Fitting a nanobody to the face of a bacterial four-helix bundle

The face of a helix bundle poses a problem of mixed chemistry. At this site, aliphatic and aromatic side chains lie among arginines and beside a glycine-rich turn with exposed backbone. A binder has to cover the nonpolar surface without stranding the polar groups around it. The target is a bacterial four-helix bundle protein, and the binder is a nanobody.

Target sequence: MEIVRIVYHLTKNWPREEMYGLTAQIRRAAVSIPANLAEGVGRGGPGEIGRFAQIALGSLYELDTLLYLGVELKYVPQTEVMPVRDRLTTLAKRISSFIRYQEDRK

Starting nanobody: QVKLEESGGGLVQAGGSLRLSCAASGSVDSIFSVGWFRQAPGKEREFVADIYYILDRTYYADSVKGRFTIYRDNYKNTVYLQMNSLKPEDTAVYYCNALDFDNMEYYWGQGTQVTVSS

The two are predicted to dock like this:
Amino acid sequence: MEIVRIVYHLTKNWPREEMYGLTAQIRRAAVSIPANLAEGVGRGGPGEIGRFAQIALGSLYELDTLLYLGVELKYVPQTEVMPVRDRLTTLAKRISSFIRYQEDRK
Amino acid sequence: QVKLEESGGGLVQAGGSLRLSCAASGSVDSIFSVGWFRQAPGKEREFVADIYYILDRTYYADSVKGRFTIYRDNYKNTVYLQMNSLKPEDTAVYYCNALDFDNMEYYWGQGTQVTVSS
Repeated sequence: MEIVRIVYHLTKNWPREEMYGLTAQIRRAAVSIPANLAEGVGRGGPGEIGRFAQIALGSLYELDTLLYLGVELKYVPQTEVMPVRDRLTTLAKRISSFIRYQEDRK
Repeated sequence: QVKLEESGGGLVQAGGSLRLSCAASGSVDSIFSVGWFRQAPGKEREFVADIYYILDRTYYADSVKGRFTIYRDNYKNTVYLQMNSLKPEDTAVYYCNALDFDNMEYYWGQGTQVTVSS
């Protein structure tokens, strides 16, 4: 999942004291997106795939909020976060389409 | 970026068989799933079957269960749809699609015509 690489790069030089704080939370939220998508497939059936994709979408919204907080705390300029948040908006639409696909095929 | 090419469509009598192929090229290592959809004239496109590259988990529409089988050949980067016991109502343009894992983006083939005569 490309968003994970982008988030790790974006947070690379954030304050060291955030390594167990905001940086950890942002990176965890980013990793949770692909992890939940894969877990849904592993559990089987369109219902479980859709349910875990909903959880992945929740992690995406968490990630977006935490990026906003990074800008508010001056750890990263808005100009560097805006393209990432635009990418998250697109990814949210695509995950939502994936969820509808699962609903339509049960 | 993934590029898909369908083949194997044609005209077949009811009760016959066809095997569709969906050959993938480009960023094939990022593929999460490949699926088959079909669209009959005047109807909405409908799901037929898909296969997830995680443990080759497969799912089928109720209308094709027991008659169609989806499987893949990892060495050829190709997904197959084996269609048996074909019925006139299976007549449609069949499209494959791939979902990439990096961006959850769908890539579509151009379609292949399947016509089942009685």

Residues are numbered sequentially along each chain, not by an antibody scheme. All structures here are computed, and the effect of each substitution is inferred from the modelled interface rather than measured.

At the start, the nanobody's CDR1 and CDR2 cover target L37, V41 and I49 and reach toward target Y101 and R105. CDR3 runs from target F98 past R94 to the target's N-terminus. Each candidate is compared with the template, the best design so far.

The first candidate, L99->M + E105->W in CDR3, is predicted to destabilize the complex severely. In the template, binder L99 rests against target F98, and binder E105 forms a salt bridge with target R94. Tryptophan cannot supply that charge, and methionine is more flexible than leucine. Either could matter, and the candidate's placement is too uncertain to show new contacts.

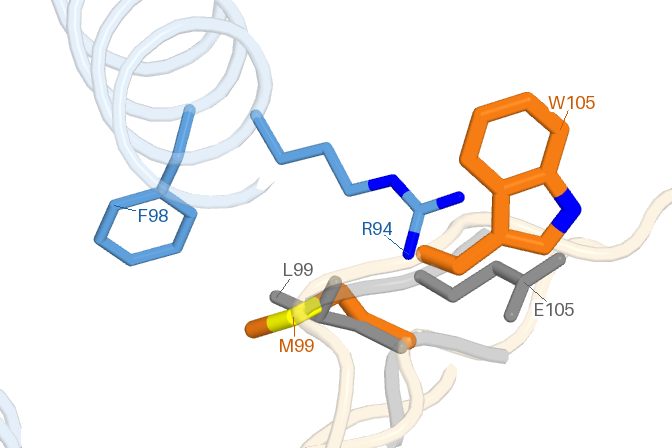
L99->M + E105->W near target R94 and F98, with old side chains gray, new ones orange and target residues blue. Each close-up shows one of several predicted models, with close polar atoms joined by dashes; only those that persist from model to model count as bonds in the text.

With R57->Y + Y59->H in CDR2, the modelled interaction gets weaker. Binder R57 originally touches target V41, while binder Y59 lies across target G44, G45, I49 and R105 and hydrogen-bonds to the G45 backbone. No reliable arrangement emerges for the replacements. The smaller, more polar histidine may cover this patch poorly, but the loss of arginine could equally be responsible.

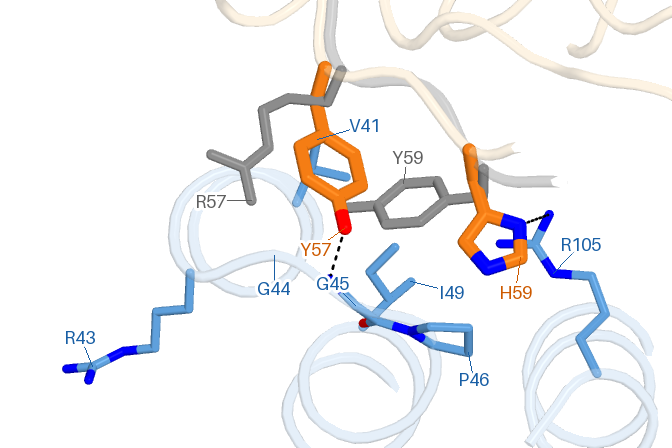
R57->Y + Y59->H beside target V41, G45, I49 and R105.

Combining R57->D in CDR2 with F101->A in CDR3 makes the modelled interaction much weaker and leaves the docking unresolved. Aspartate is short and opposite in charge to the arginine that reached target V41. Alanine removes the ring that covered target M1, P34 and L37. Both substitutions plausibly leave nonpolar surface bare.

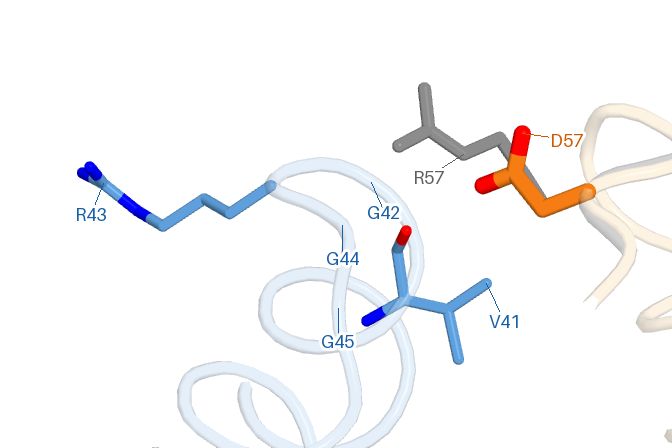
R57->D near target V41 through G45, with the candidate superimposed on the template's pose.

The pair D50->E + F101->I is predicted to stabilize the complex. In CDR2, binder E50 keeps the aspartate's hydrogen bond to target Y101 and salt bridge with target R105, and its longer chain also leans against Y101. Binder I101 only grazes target M1, giving up the phenylalanine's broader contact, and framework F47 loses touch with target R105. The glutamate's reach may explain the gain, though neither substitution is tested alone. This candidate becomes the template.

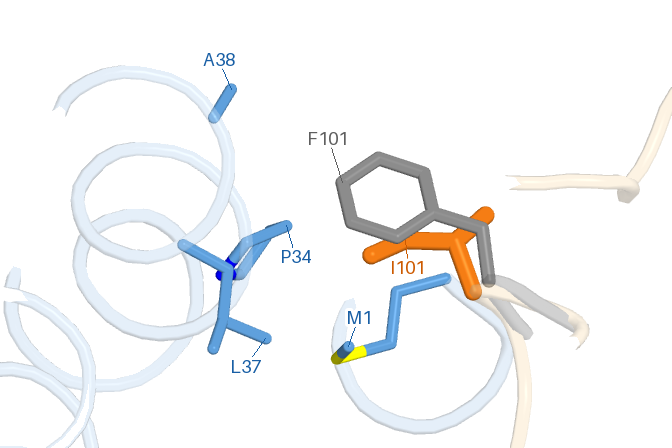
F101->I near target M1, P34, L37 and A38.

A large predicted destabilization follows from R57->L + D102->E. In the current template, binder R57 hydrogen-bonds to the backbone of target V41 and G42, while binder D102 in CDR3 bonds to the backbone of target M1. The candidate has no dependable binding geometry. Leucine has no side-chain donors for backbone carbonyls, which makes it the likelier cause, since glutamate preserves the acid.

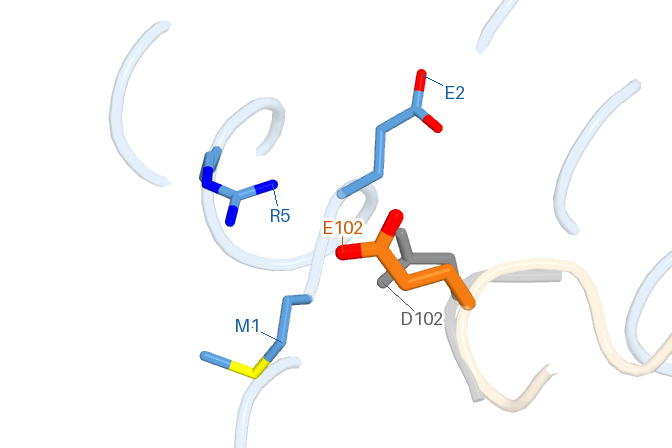
D102->E near target M1, E2 and R5.

For D100->L + D102->E, both in CDR3, the modelled interaction gets stronger. Neither residue at binder position 100 makes lasting contact with the target. Binder E102 replaces the bond to target M1 with hydrogen bonds to the backbone of target E2, lies against both residues and reaches target R5 for a salt bridge. The longer acid may be helping, although leucine could also act through the loop's shape. Glutamate is evidently tolerated here, adding to the suspicion against R57->L. Both substitutions enter the template.

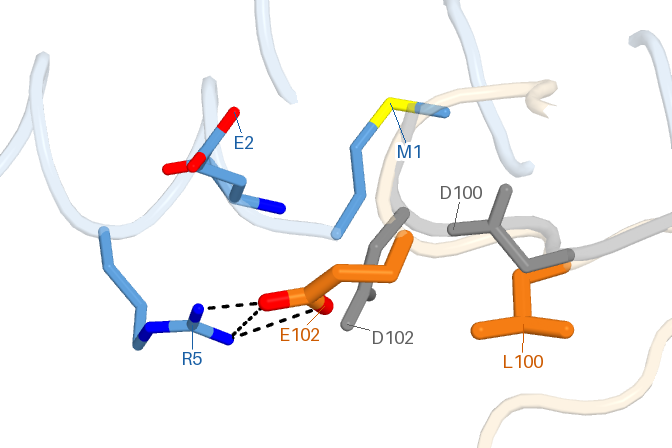
D100->L + D102->E with target M1, E2 and R5.

Introducing F32->G in CDR1 with Y52->H in CDR2 is predicted to destabilize the complex greatly. Binder F32 covers target L37 and V41. Binder Y52 meets target V41, I49 and F98 and hydrogen-bonds to target Q102 and R105. Deleting one ring and shrinking the other probably hollows out the hydrophobic center, and the model cannot settle on a placement.

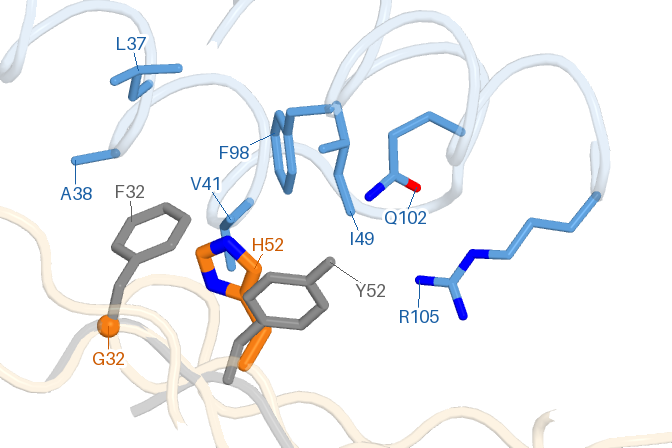
F32->G + Y52->H near target L37, V41, I49 and F98, overlaid on the template's pose.

The modelled interaction gets far weaker with F32->W + L99->D, and the new contacts cannot be trusted. Tryptophan may be too bulky for the space that binder F32 fills beside target L37 and V41. Aspartate puts a charge where binder L99 met the ring of target F98, and burying it would cost favorable contact with water.

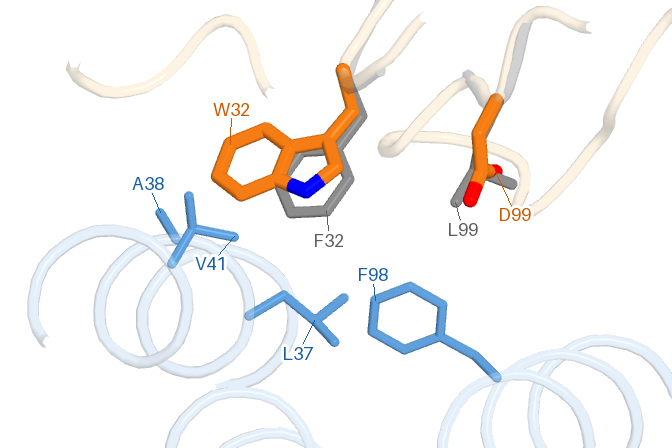
F32->W + L99->D near target L37, V41 and F98, overlaid on the template's pose.

F32->L + Y59->R is predicted to destabilize the complex sharply. Binder L32 retains target V41 but no longer reaches L37. Binder R59 exchanges the tyrosine's contacts at target G45 and I49 for contact with P46 and a hydrogen bond to Q102, and it brings positive charge close to target R105. Elsewhere, binder F47 regains target R105 and binder I101 loses target M1. Thinner hydrophobic cover and charge repulsion probably outweigh the additions.

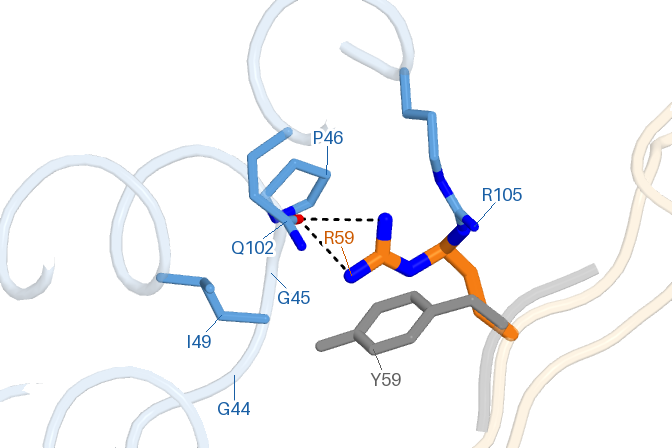
Y59->R among target G45, P46, I49, Q102 and R105.

With E50->R + Y52->F, the modelled interaction weakens drastically and no credible pose remains. Arginine reverses the charge of the binder residue that paired with target R105, so repulsion is a likely cause. Phenylalanine keeps the ring at binder position 52 but lacks the hydroxyl for bonding to target Q102 and R105, which may add to the loss.

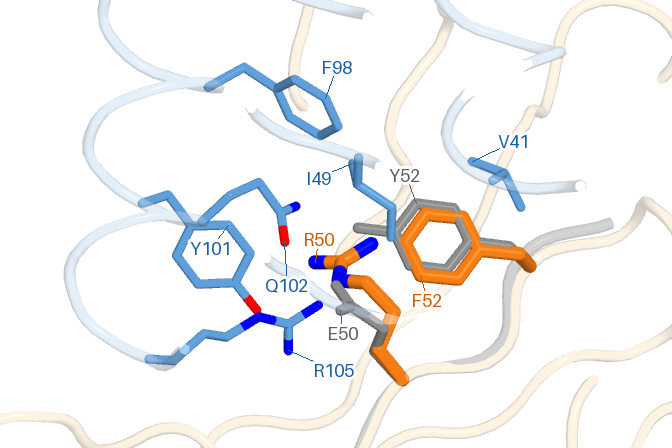
E50->R + Y52->F near target F98, Y101, Q102 and R105, overlaid on the template's pose.

Pairing Y59->M with L99->A is predicted to destabilize the complex heavily. A flexible chain replaces the flat ring over target G45, I49 and R105, and a methyl group replaces the leucine against target F98. The resulting orientation is uncertain, but reduced surface coverage is a reasonable explanation at either position.

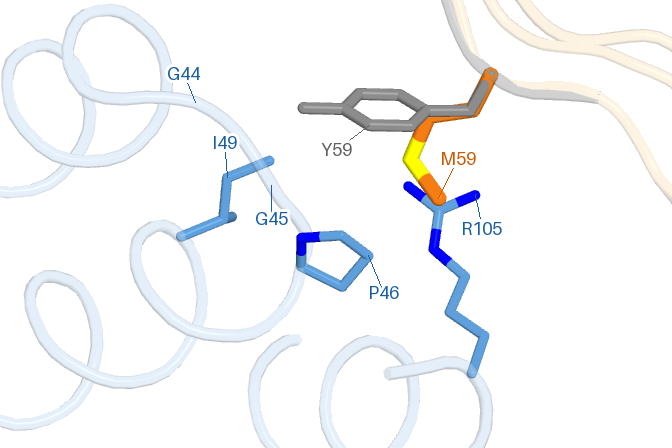
Y59->M near target G45, I49 and R105, overlaid on the template's pose.

The single substitution L55->G in CDR2 makes the modelled interaction stronger. Binder L55 only brushes target G42, and glycine has no persistent contact, so the contacts do not explain the gain. Glycine may let the loop turn more comfortably. G55 is carried forward in the template.

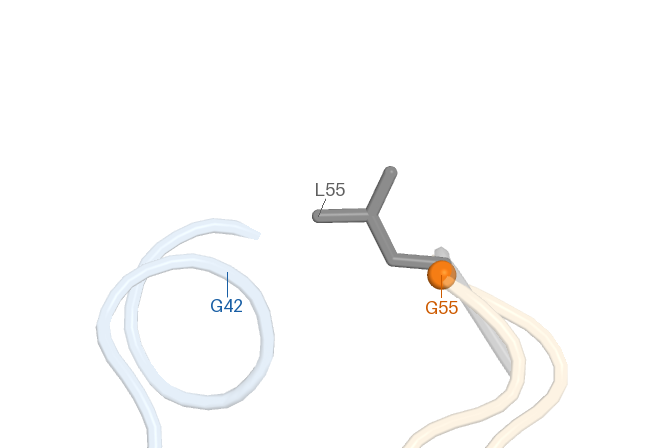
L55->G beside target G42.

On its own, F32->Y is predicted to destabilize the complex. Binder Y32 keeps target L37 and V41, adds contact with F98 and hydrogen-bonds to the L37 backbone. These additions do not account for a loss. One possibility is that the new bond fails to repay the cost of burying a hydroxyl in a nonpolar patch.

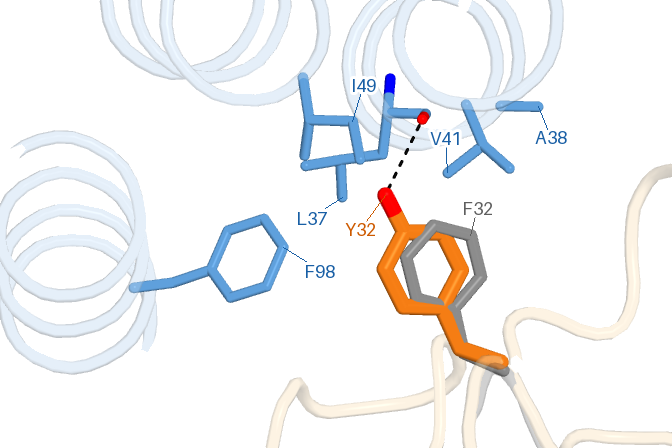
F32->Y among target L37, A38, V41, I49 and F98.

With N103->F in CDR3, the modelled interaction gets weaker. The binder's backbone hydrogen bond to target R94 survives, and the ring adds contact with target E2, I3 and R87. Again the contacts give no clear reason, though this ring may cover charged groups without reaching enough nonpolar surface to compensate.

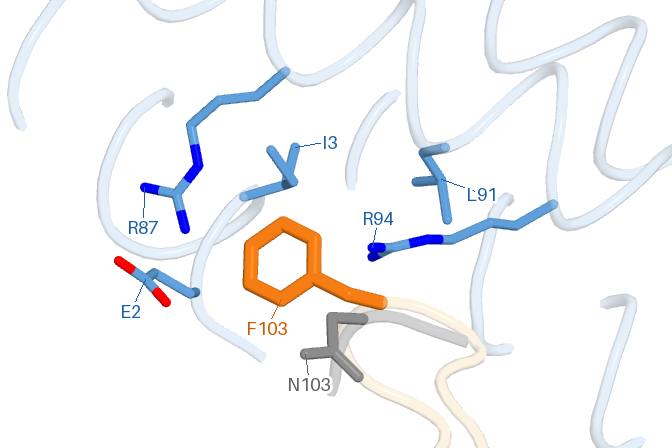
N103->F near target E2, I3, R87, L91 and R94.

Together, Y59->F + N103->W are predicted to stabilize the complex. Binder F59 gives up the hydrogen bond to target G45 but lies against G45, P46, I49 and R105. Binder W103 keeps the backbone bond to target R94, nestles among I3, I6, R87 and L91, and hydrogen-bonds to the M1 backbone. Its larger ring system and NH donor may provide what phenylalanine lacked, although the credit cannot be separated from F59. Binder F32 gains target F98 and binder M104 gains target R94, while binder R57 loses its side contact with target V41 and its bond to G42. This becomes the template.

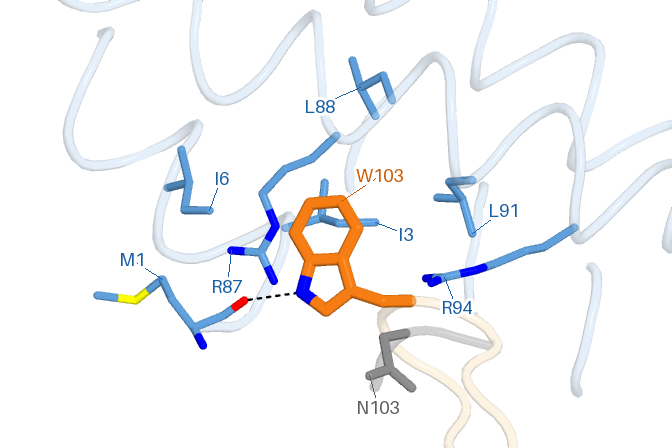
N103->W among target M1, I3, I6, R87 and L91.

The modelled interaction gets weaker with E50->D + W103->E. Binder D50 still pairs with target R105 but loses the hydrogen bond to target Y101. Binder E103 keeps the backbone bond to target R94 and forms a salt bridge with R87, yet abandons M1, I3, I6 and L91. Binder Y52 gains a bond to target R105, and binder M104 loses target R94. The new polar contacts apparently cannot make up for the losses.

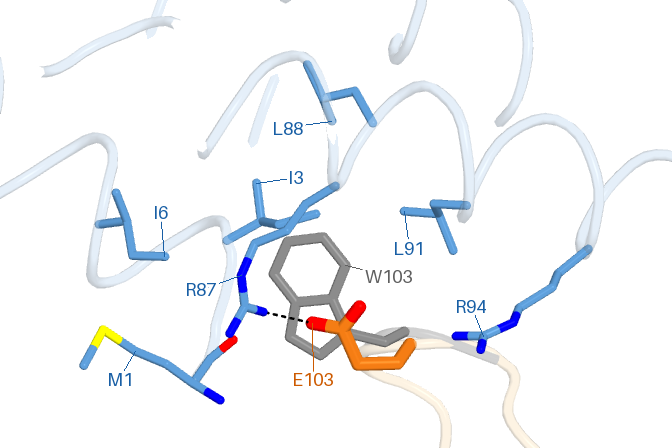
W103->E near target I3, I6, R87, L91 and R94.

The best design overall carries D50->E, L55->G, Y59->F, D100->L, F101->I, D102->E and N103->W. Its interface is modelled with confidence, and its predicted interaction is far stronger than the starting nanobody's.

Final nanobody: QVKLEESGGGLVQAGGSLRLSCAASGSVDSIFSVGWFRQAPGKEREFVAEIYYIGDRTFYADSVKGRFTIYRDNYKNTVYLQMNSLKPEDTAVYYCNALLIEWMEYYWGQGTQVTVSS

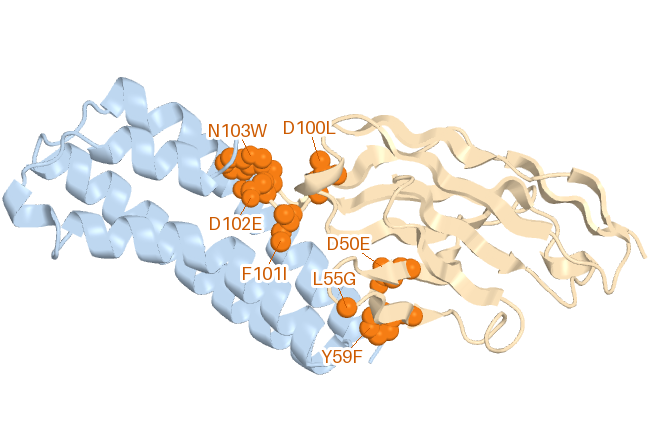
The final complex, with the target pale blue, the binder pale orange and side chains that differ from the start as orange spheres.

The predictions favor a hydrophobic center over target L37, V41, I49 and F98, supplied by binder F32, Y52, I54, L99 and M104, with I101 alongside at target P34 and L37. Phenylalanine is preferred to tyrosine at binder position 32. The favored design also places a six-membered aromatic ring at position 59, over target G45 and I49, and tryptophan at 103, reaching target I3, I6 and L91. Glycine suits position 55.

Around this center, the predictions favor glutamate at binder position 50 for target Y101 and R105, arginine at 57 for the backbone around the glycine turn, and glutamate at 105 for target R94. Binder E102 is less certain, since in the final model it lacks the salt bridge to target R5 and sits near the like charge of target E2. Most of these preferences rest on paired substitutions. The modelled results argue against positive charge near target R105, against shrinking or charging the central hydrophobic side chains, and against assuming that an added hydrogen bond or contact makes a better fit.